# Reading an antibody interface, one mutant at a time

The target was an addiction module antidote protein from Gammaproteobacteria.

Target sequence: MTKVNAKRVNEITGDYEAWLISHLKNKKAALAHLQVALDEYQQDGDREAFMLSLRHVAIAQGGIAHLANETHLNRENLYRLLSGKGNPTLETLTTILRGMGMRIKLAVA

Starting antibody Fv, with heavy (HC) and light (LC) chains each numbered sequentially: VH: QVQLVQSGAEVKKPGASVKVSCKAFGYSFAHNFLHWVRQAPGQGLEWVGWIYPLDGDTRYAQKFQGRVTMTRDTSISTAYMELSRLRSDDTAVYYCARNRLSLGFRFYSWGQGTMVTVSS VL: DIQMTQSPSSVSASVGDRVTIACQASQYISNYLNWYQQRPGKAPQLLIYAASSLQSGVPSRFSGSGSGTDFTLTINSLQPEDFATYYCQQDFTLSLTFGGGTKLEIK

Folding the sequences together gives this model.
């Protein structure tokens, strides 16, 4: 019963993820979150953690489908990329960030 | 490296309070939950609660509601857990632990533990 | 609070054996289930997250499975360093709970 399963999945979202998405609707919080995630990625190389951070910000800032429309990226590919297992090209990453009104700046380490 | 360094062992009498500290290094203290987990001698792990240091919001396990207070000082990247009205079954090692914000409440880093002994 | 029930509470096994440890949640928790290893006198260490995902640096002889309410940790070809206590922990809710633990002892 796919309709029943879809309803059950939609009703049973982890409370932590729901809290995080709500927190990240504030744009300053979203930016800070990505900066922290990128800093941690540079320290330990955990790409999955960074990509999940990007996913959560994308969801909070209008949704992944909205982001796909804004960036003209394939919707299914964007969902897969943001599952935490993706490894985007530099072009794709900068396109995603621009779609959320953000850009990369470098600092001395 | 991420590191959590806790205050030293405490010996207390029943009815007293104890305050354990946990100082964080190597990550953004303000933007990550900090958890407290205890373990009585020979027993299992028991989650006590968390604090979100940015705004000071807390959540406590039902068992500890009314006896535990978690606070922080973000200027020194330090979290505190205070447990009041101590009794002998509060004797335990108290750990602080942190998660990474996007990865849920899975604990990647733990403090060394603080032994709290409650005896008459 | 969600109750987490582990079984067995202890198990004796030999190096090279396969061991399976069970964890049951009192309500549906999807795949929000983590496994930890704790050696005597040490803080716990994360082994498995999201029910089946292996934490970086953990040997491939460890695996996790399950979803919903019933979960298992499997250790294939036990090594001497695997004799420890194992805990499941749910993070489906904002109020976390651990299982009671399973002590794995050398036979």
């Amino acid at each position: 019963m796919t309709k029943v399963n879809a309803k059950r999945v939609n009703e049973i979202t982890g409370d932590y993820e729901a809290w995080l998405i709500s927190h990240l609707k504030n744009k300053k919080a979203a930016l800070a979150h990505l900066q922290v995630a990128l800093d941690e990625y540079q320290q330990d190389g955990d790409r999955e953690a960074f990509m999940l951070s990007l996913r959560h910000v994308a969801i909070a800032q209008g949704g992944i489908a909205h982001l796909a429309n804004e960036t003209h990226l394939n919707r299914e590919n964007l969902y897969r990329l943001l599952s935490g297992k993706g490894n985007p090209t530099l072009e794709t990453l900068t396109t995603i960030l621009r779609g959320m009104g953000m850009r990369i700046k470098l600092a001395v380490a | 490296q991420v590191q959590l360094v806790q205050s030293g062992a405490e010996v207390k009498k029943p009815g007293a309070s104890v305050k354990v500290s946990c100082k964080a290094f190597g990550y953004s203290f303000a933007h990550n939950f900090l958890h407290w987990v205890r373990q009585a001698p020979g027993q299992g792990l028991e989650w006590v609660g968390w604090i979100y240091p940015l705004d000071g919001d807390t959540r406590y396990a039902q068992k500890f509601q009314g006896r535990v207070t978690m606070t922080r000082d973000t200027s020194i990247s330090t979290a505190y857990m205070e447990l009041s009205r101590l009794r002998s079954d509060d004797t335990a090692v108290y750990y602080c632990a942190r998660n990474r914000l996007s990865l849920g409440f899975r604990f990647y880093s733990w403090g060394q533990g603080t032994m709290v002994t409650v005896s008459s | 609070d969600i109750q987490m029930t582990q079984s067995p509470s202890s198990v004796s096994a030999s190096v090279g054996d396969r061991v399976t440890i069970a964890c049951q949640a009192s309500q549906y928790i999807s795949n929000y289930l983590n496994w930890y290893q704790q050696r005597p006198g040490k803080a716990p260490q994360l082994l498995i997250y999201a029910a089946s995902s292996l934490q970086s640096g953990v040997p491939s002889r460890f695996s996790g499975s399950g979803s919903g309410t019933d979960f298992t940790l499997t250790i294939n070809s036990l090594q001497p360093e695997d004799f420890a206590t194992y805990y499941c922990q749910q993070d489906f809710t904002l109020s976390l709970t651990f299982g009671g633990g399973t002590k794995l002892e050398i036979k």

Structures and binding changes were computed, not measured, with each outcome reflecting how a prediction model judged the interface.

## 1. HC Phe33Met / LC Leu94Thr

HC Phe33 rested against the target's Tyr16 and Trp19, and LC Leu94 against its Asp15 and Tyr16. Replacing them with methionine and threonine had a neutral predicted effect, so the starting design remained the current lead. Both new side chains kept the same partners, which may explain the tolerance.

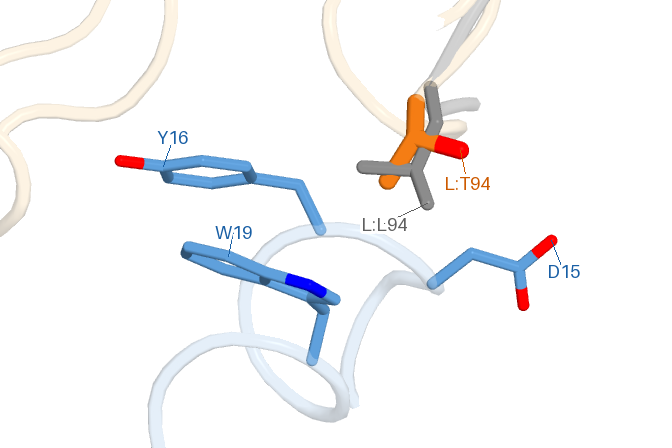
LC Leu94Thr beside target Asp15, Tyr16 and Trp19, with the old side chain gray, the new one orange and the target blue. These views use one predicted model apiece and draw its polar contacts as dashes; a bond that most other predictions lack is treated as absent in the text.

## 2. HC His31Trp / LC Tyr28Ile

HC His31 touched target Val36, while LC Tyr28 only grazed target Ile12. With tryptophan and isoleucine in their places, the modelled interface held level, and the lead stood. The larger tryptophan also reached target Ala29 and Ala32, but covering more surface brought no evident benefit.

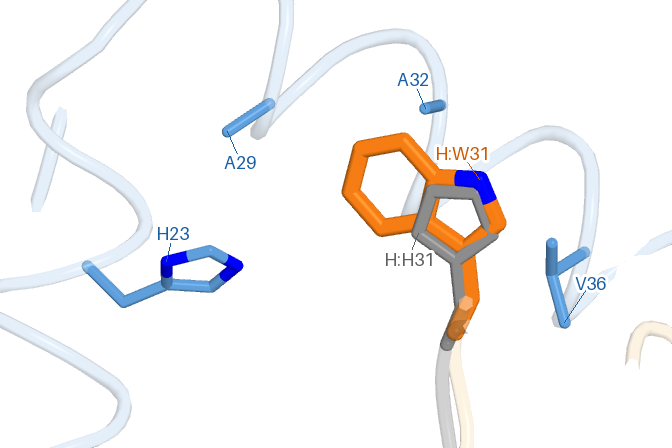
HC His31Trp with target His23, Ala29, Ala32 and Val36.

## 3. HC Phe33Arg / HC Phe105Pro

Both phenylalanines lay against target Tyr16, and HC Phe33 also met target Trp19. The predicted effect of arginine and proline was positive, and this mutant became the current lead.

The new residues kept those partners, and HC Leu101 gained contact with target Trp19. Arginine can lie along an aromatic ring, and proline may have steadied the CDR-H3 loop, but their contributions could not be separated.

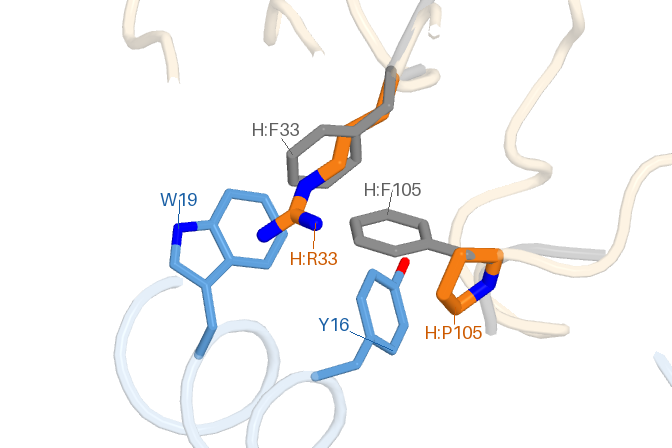
HC Phe33Arg/Phe105Pro around target Tyr16 and Trp19.

## 4. HC Asn32Tyr / LC Tyr32Asn

HC Asn32 hydrogen-bonded to target Glu40. LC Tyr32 covered target Gly14, bonding to its backbone and to target Glu17. When the two residue types were exchanged, the modelled interface deteriorated sharply, and the mutant was dropped.

HC Tyr32 still bonded to Glu40, but LC Asn32 made no lasting contact, and HC Arg100 lost its salt bridge to target Asp46. Either the missing LC ring or the added HC bulk could have been responsible.

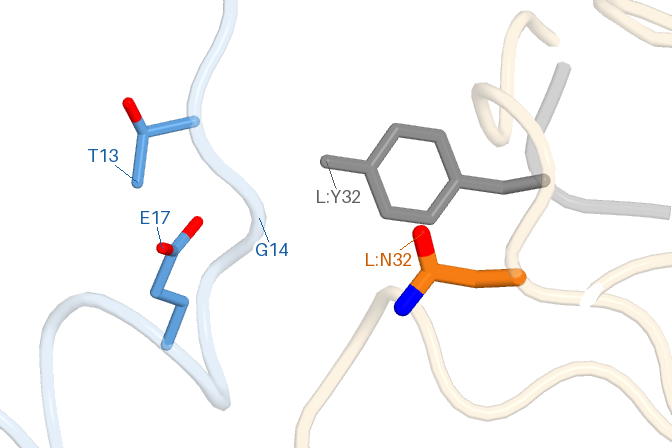
LC Tyr32Asn near target Thr13, Gly14 and Glu17.

## 5. HC Trp50Phe / HC Pro105Glu

HC Trp50 brushed target Trp19, and HC Pro105 sat against target Tyr16. Phenylalanine and glutamate had a negative predicted effect and were not kept.

Phe50 had no steady partner. Glu105 still touched Tyr16, but HC Arg33 and the HC Leu101 backbone lost their hold on it. A flexible, charged residue may have suited this aromatic neighborhood poorly, though the smaller ring could also have mattered.

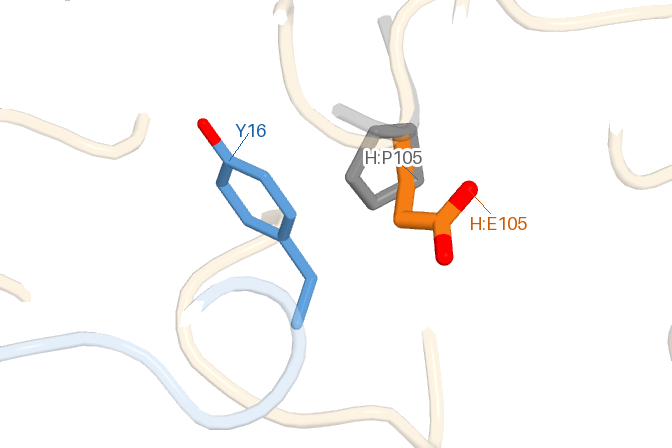
HC Pro105Glu beside target Tyr16.

## 6. LC Thr93Ser

LC Thr93 made only glancing contact with target Asp15. Trimming it to serine left the prediction essentially unchanged, and the lead stayed. Serine was just as peripheral, suggesting that threonine's methyl group did little.

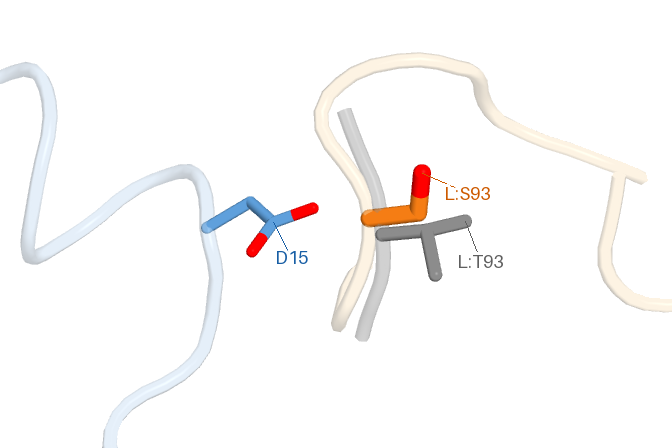
LC Thr93Ser next to target Asp15.

## 7. HC Asn99Leu / LC Tyr49Phe

HC Asn99 lightly touched target Tyr16, as the framework residue LC Tyr49 did target Glu48. With leucine and phenylalanine, the predicted effect was strongly negative, and the pair was discarded.

The antibody could no longer be placed reliably on the target, so no contacts explained the result. Both replacements removed polar groups, which might have supported the loop or the interface.

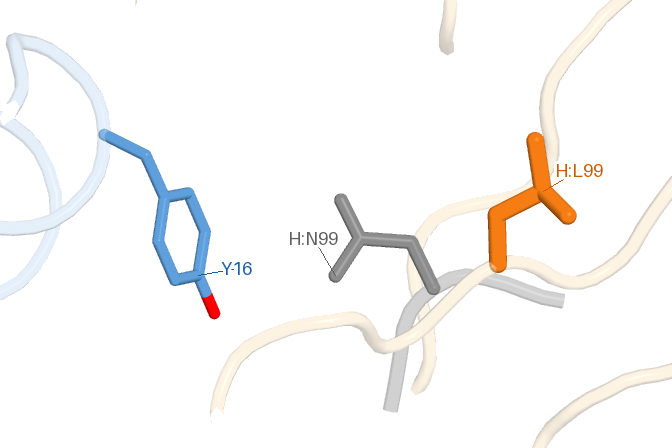
HC Asn99Leu with target Tyr16.

## 8. HC Tyr108His

HC Tyr108, in CDR-H3, had no stable contact with the target. On its replacement by histidine, the modelled interface improved, giving a new lead.

Histidine did not engage the target either. However, HC Trp50 now nestled against target Tyr16 and Trp19 and hydrogen-bonded to Tyr16, while bonds from HC Tyr52 to target His23 and from the HC Leu101 backbone to Tyr16 disappeared. The benefit was presumably indirect, perhaps through a resettling of the loops.

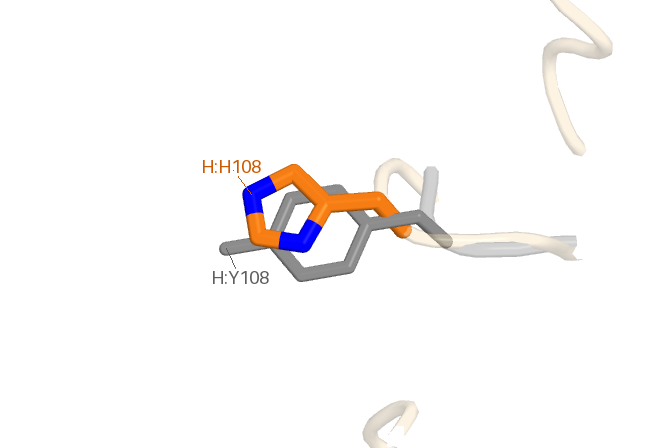
HC Tyr108His, with no target residue near enough to draw.

## 9. HC Tyr52Phe

HC Tyr52 leaned on target Trp19. Removing its hydroxyl made no appreciable predicted difference, and tyrosine was retained. Phenylalanine preserved the Trp19 contact, and with the bond to target His23 already gone, the ring was probably sufficient.

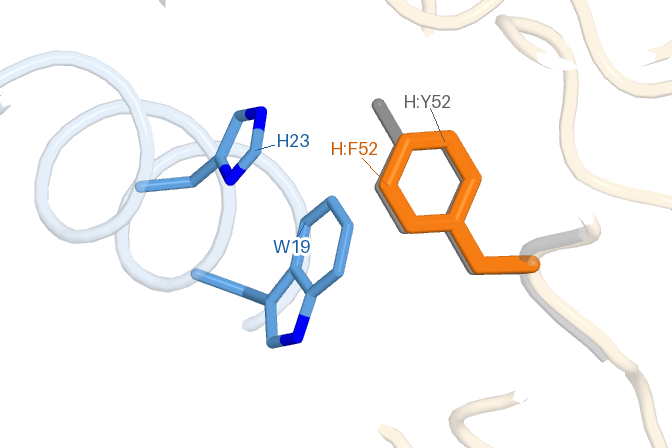
HC Tyr52Phe beside target Trp19 and His23.

## 10. HC Ser28Tyr / LC Leu94Phe

HC Ser28 touched target Val36. LC Leu94 lay against target Asp15 and Tyr16 and bonded to both through its backbone. Aromatic residues at the two positions improved the modelled interface, and both were carried forward.

Tyr28 stretched across target Val36, Asp39 and Glu40, hydrogen-bonding to Asp39. Phe94 kept leucine's contacts and added target Trp19, while HC His35 met Tyr16. Fuller packing was a plausible cause, though neither replacement was tested alone.

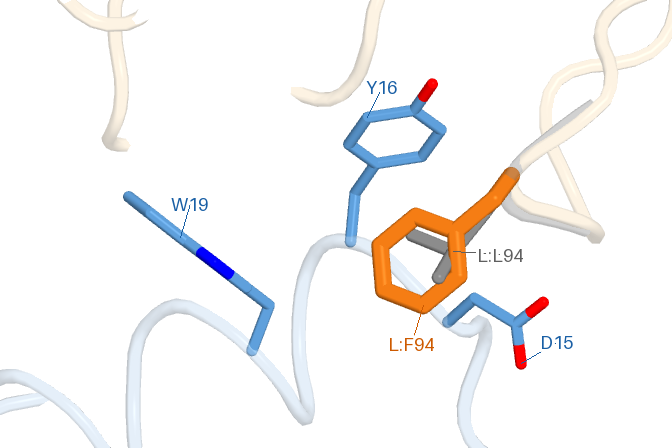
LC Leu94Phe with target Asp15, Tyr16 and Trp19.

## 11. HC Tyr28Asn / HC Asp57Asn

HC Tyr28 spanned target Val36, Asp39 and Glu40, while HC Asp57 skimmed target Trp19. Asparagine at both sites was neutral in the prediction, leaving the lead in place. Asn28 kept only Val36, and Asn57 had no regular partner, so the tyrosine's extra contacts appeared dispensable.

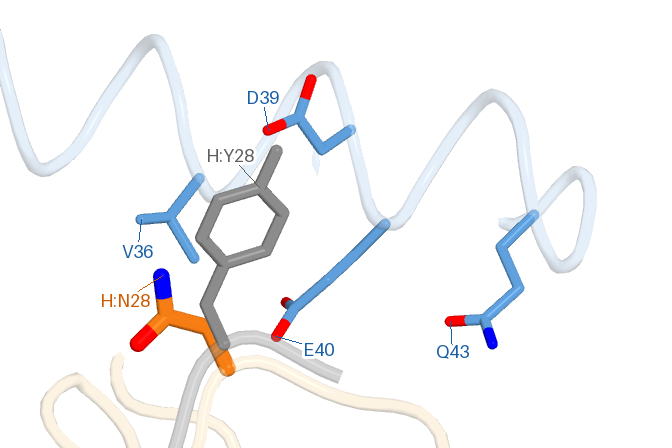
HC Tyr28Asn near target Val36, Asp39, Glu40 and Gln43.

## 12. LC Phe92Thr / LC Phe94Val

LC Phe92 covered target Ile12 and Gly14, and LC Phe94 covered target Asp15, Tyr16 and Trp19. Threonine and valine caused a large deterioration in the modelled interface and were set aside.

Both new residues held only Asp15, and HC His35 and Trp50 lost Tyr16. Backbone bonds to Asp15 survived, suggesting that they could not compensate for side chains too short to cover this patch.

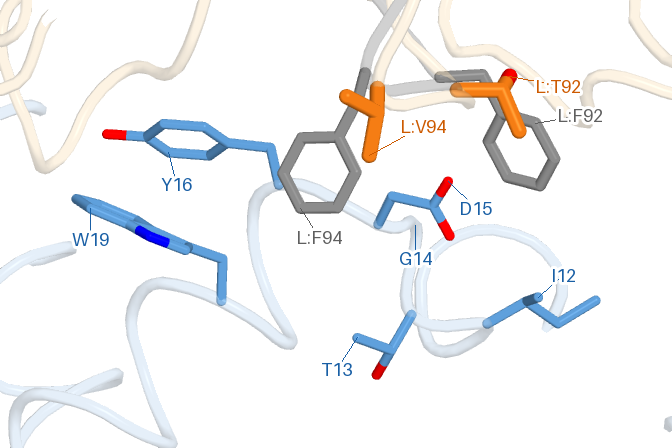
LC Phe92Thr/Phe94Val along target Ile12 to Tyr16 and Trp19.

## 13. HC Tyr28Val / LC Thr93Val

Valine replaced both HC Tyr28, which bonded to target Asp39, and LC Thr93, at the fringe of target Asp15 and Tyr16. The modelled interface fared about the same, so the lead was unchanged.

Val28 touched target Val36 and bonded through its backbone to target Glu40, while Val93 settled against Asp15. HC position 28 again seemed permissive.

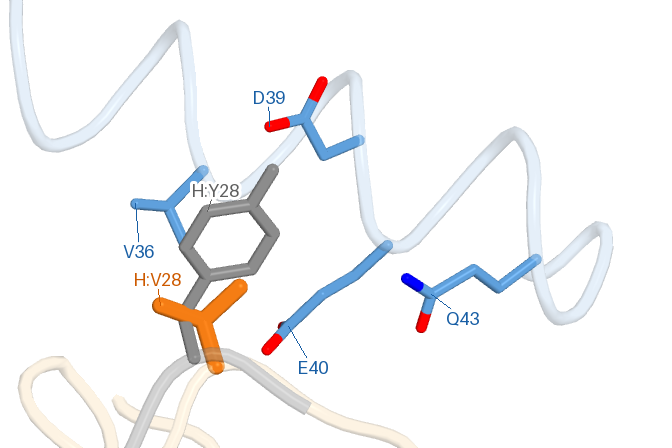
HC Tyr28Val with target Val36, Asp39, Glu40 and Gln43.

## 14. HC Arg33Tyr / HC Pro105Ile

HC Arg33 and Pro105 both bordered target Tyr16. The predicted effect of tyrosine and isoleucine was severely negative, and neither was kept.

Both still touched Tyr16, and Tyr33 added target Trp19, but HC His35 and Trp50 lost their Tyr16 contacts. The new shapes may have disturbed how neighboring residues fitted around that ring.

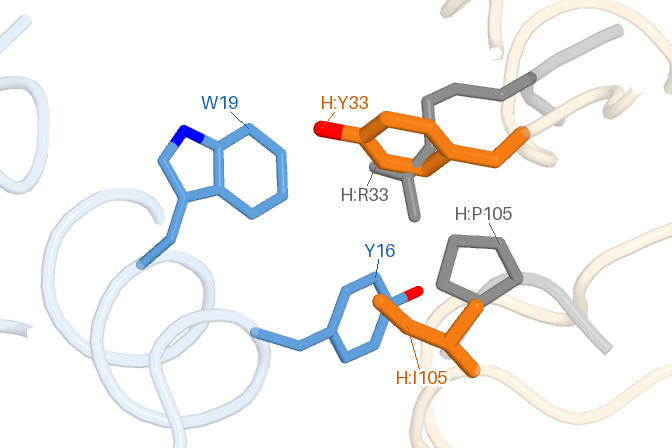
HC Arg33Tyr/Pro105Ile around target Tyr16 and Trp19.

## 15. LC Tyr32Phe

LC Tyr32 lay over target Gly14, hydrogen-bonding to its backbone and to target Glu17. With phenylalanine the prediction hardly moved, and the lead stood. The bonds vanished while the Gly14 contact remained, implying that the hydroxyl was expendable. Glycine has no side chain, so a flat ring can approach its backbone closely.

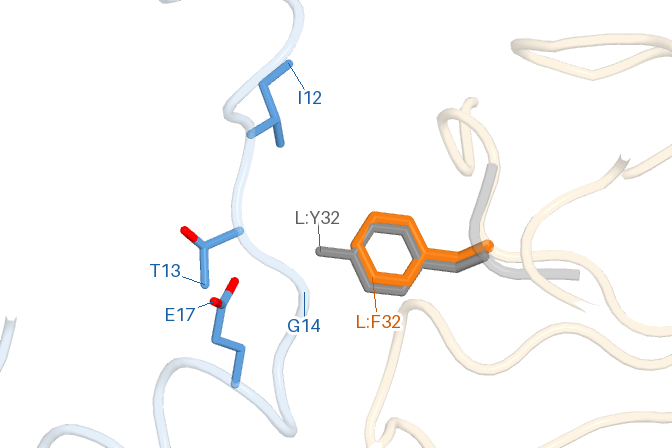
LC Tyr32Phe beside target Ile12, Thr13, Gly14 and Glu17.

## 16. HC Arg33Pro / HC Pro105Leu

The same HC pair bordering target Tyr16, Arg33 and Pro105, became proline and leucine. The modelled interface deteriorated, and the mutant was dropped.

Leu105 kept contact with Tyr16, but Pro33 scarcely reached it. HC Trp50 lost its bond to Tyr16, and HC Arg98 its salt bridge to target Glu40. New hydrogen bonds from HC Tyr52 and Asn99 apparently did not make up the difference.

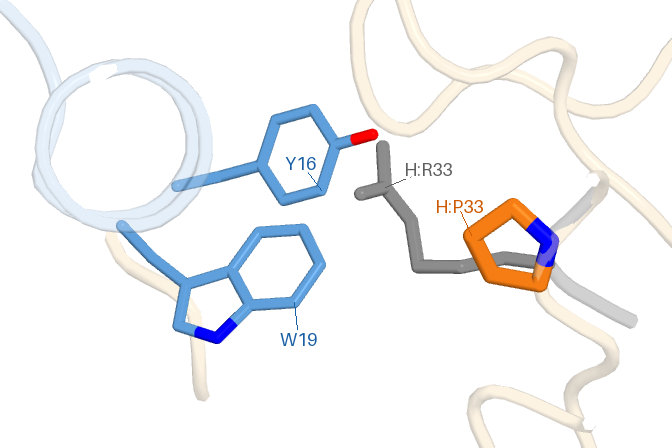
HC Arg33Pro near target Tyr16 and Trp19.

## 17. HC Asn32Leu / LC Ser53Glu

HC Asn32 bonded to target Glu40, and LC Ser53 was just within reach of target Lys85. Leucine and glutamate had a strongly negative predicted effect, so the lead remained.

Neither engaged the target consistently, and glutamate formed no salt bridge with Lys85. HC His35 also lost contact with target Tyr16. Leucine's inability to bond to Glu40 may have contributed, but the added charge could not be ruled out.

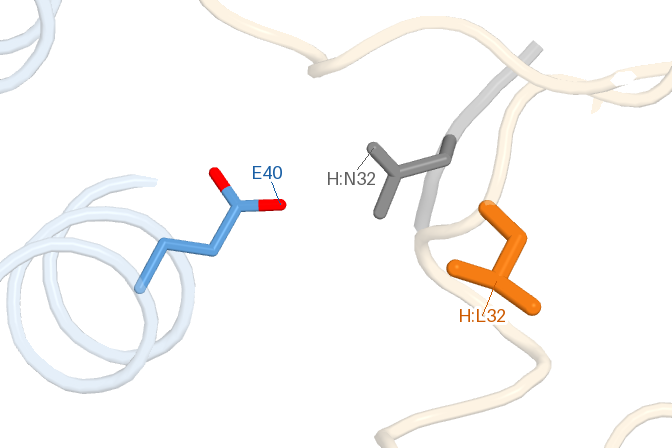
HC Asn32Leu next to target Glu40.

## 18. HC Ser102Arg / LC Phe94Met

HC Ser102 fitted against target Leu52 and Ser53 and bonded to the backbone of target Ala49. LC Phe94 met target Asp15, Tyr16 and Trp19. With arginine and methionine, the modelled interface deteriorated greatly, and the pair was discarded.

The antibody shifted, with Arg102 touching target Ala37 and forming salt bridges to target Glu40 and Asp44. Met94 kept its neighbors but lost the backbone bonds. Arginine may have been too large for serine's niche, although its effect was not isolated.

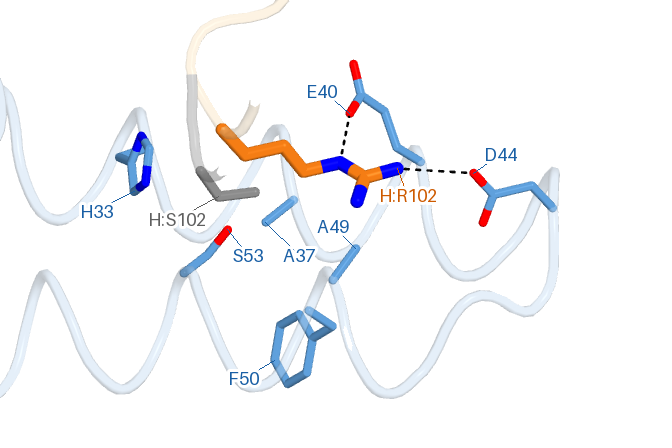
HC Ser102Arg among target residues including Ala37, Glu40, Asp44, Ala49 and Ser53.

## What this target wants from a binder

The best design was mutant 10, carrying HC Ser28Tyr/Phe33Arg/Phe105Pro/Tyr108His and LC Leu94Phe. Its interface was confidently modelled and predicted to be far better than the starting one.

Final sequence: VH: QVQLVQSGAEVKKPGASVKVSCKAFGYYFAHNRLHWVRQAPGQGLEWVGWIYPLDGDTRYAQKFQGRVTMTRDTSISTAYMELSRLRSDDTAVYYCARNRLSLGPRFHSWGQGTMVTVSS VL: DIQMTQSPSSVSASVGDRVTIACQASQYISNYLNWYQQRPGKAPQLLIYAASSLQSGVPSRFSGSGSGTDFTLTINSLQPEDFATYYCQQDFTFSLTFGGGTKLEIK

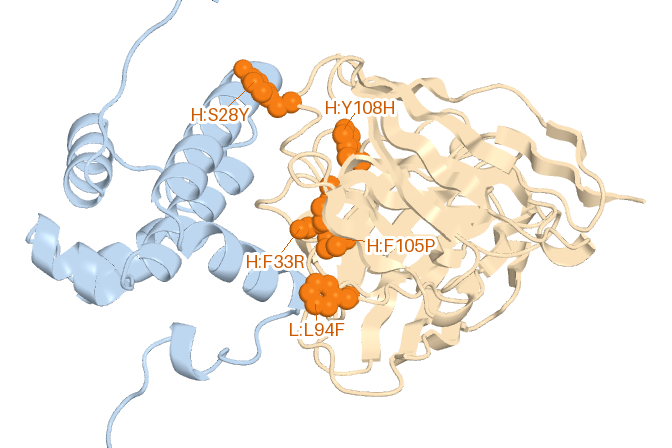
The final complex, with the target pale blue, the antibody pale orange and side chains that differ from the start as orange spheres.

The predictions favored a close fit around target Tyr16 and Trp19, supplied by HC Arg33 paired with Pro105, the rings of HC His35, Trp50 and Tyr52, and hydrophobic HC Leu101. Along target Ile12 to Tyr16, they favored aromatic side chains at LC 32, 92 and 94. Away from the contact surface, they preferred histidine to tyrosine at HC 108.

At the target's acidic patch of Glu40, Asp44 and Asp46, the favored design offered positive HC Arg98 and Arg100 and a compact hydrogen-bond donor, HC Asn32. Small, polar HC Ser102 fitted beside target Ala49, Leu52 and Ser53. HC 28 and LC 93 tolerated variety, and the hydroxyls of HC Tyr52 and LC Tyr32 appeared optional.

The warnings all came from paired replacements. With that caveat, the predictions argued against trading the LC rings at 32, 92 and 94 for nonaromatic residues, replacing HC Pro105, enlarging HC 32 or 102, and stripping the polar groups from HC Asn99 and LC Tyr49 together. They generally favored preserving the fit around target Tyr16 over adding contacts elsewhere.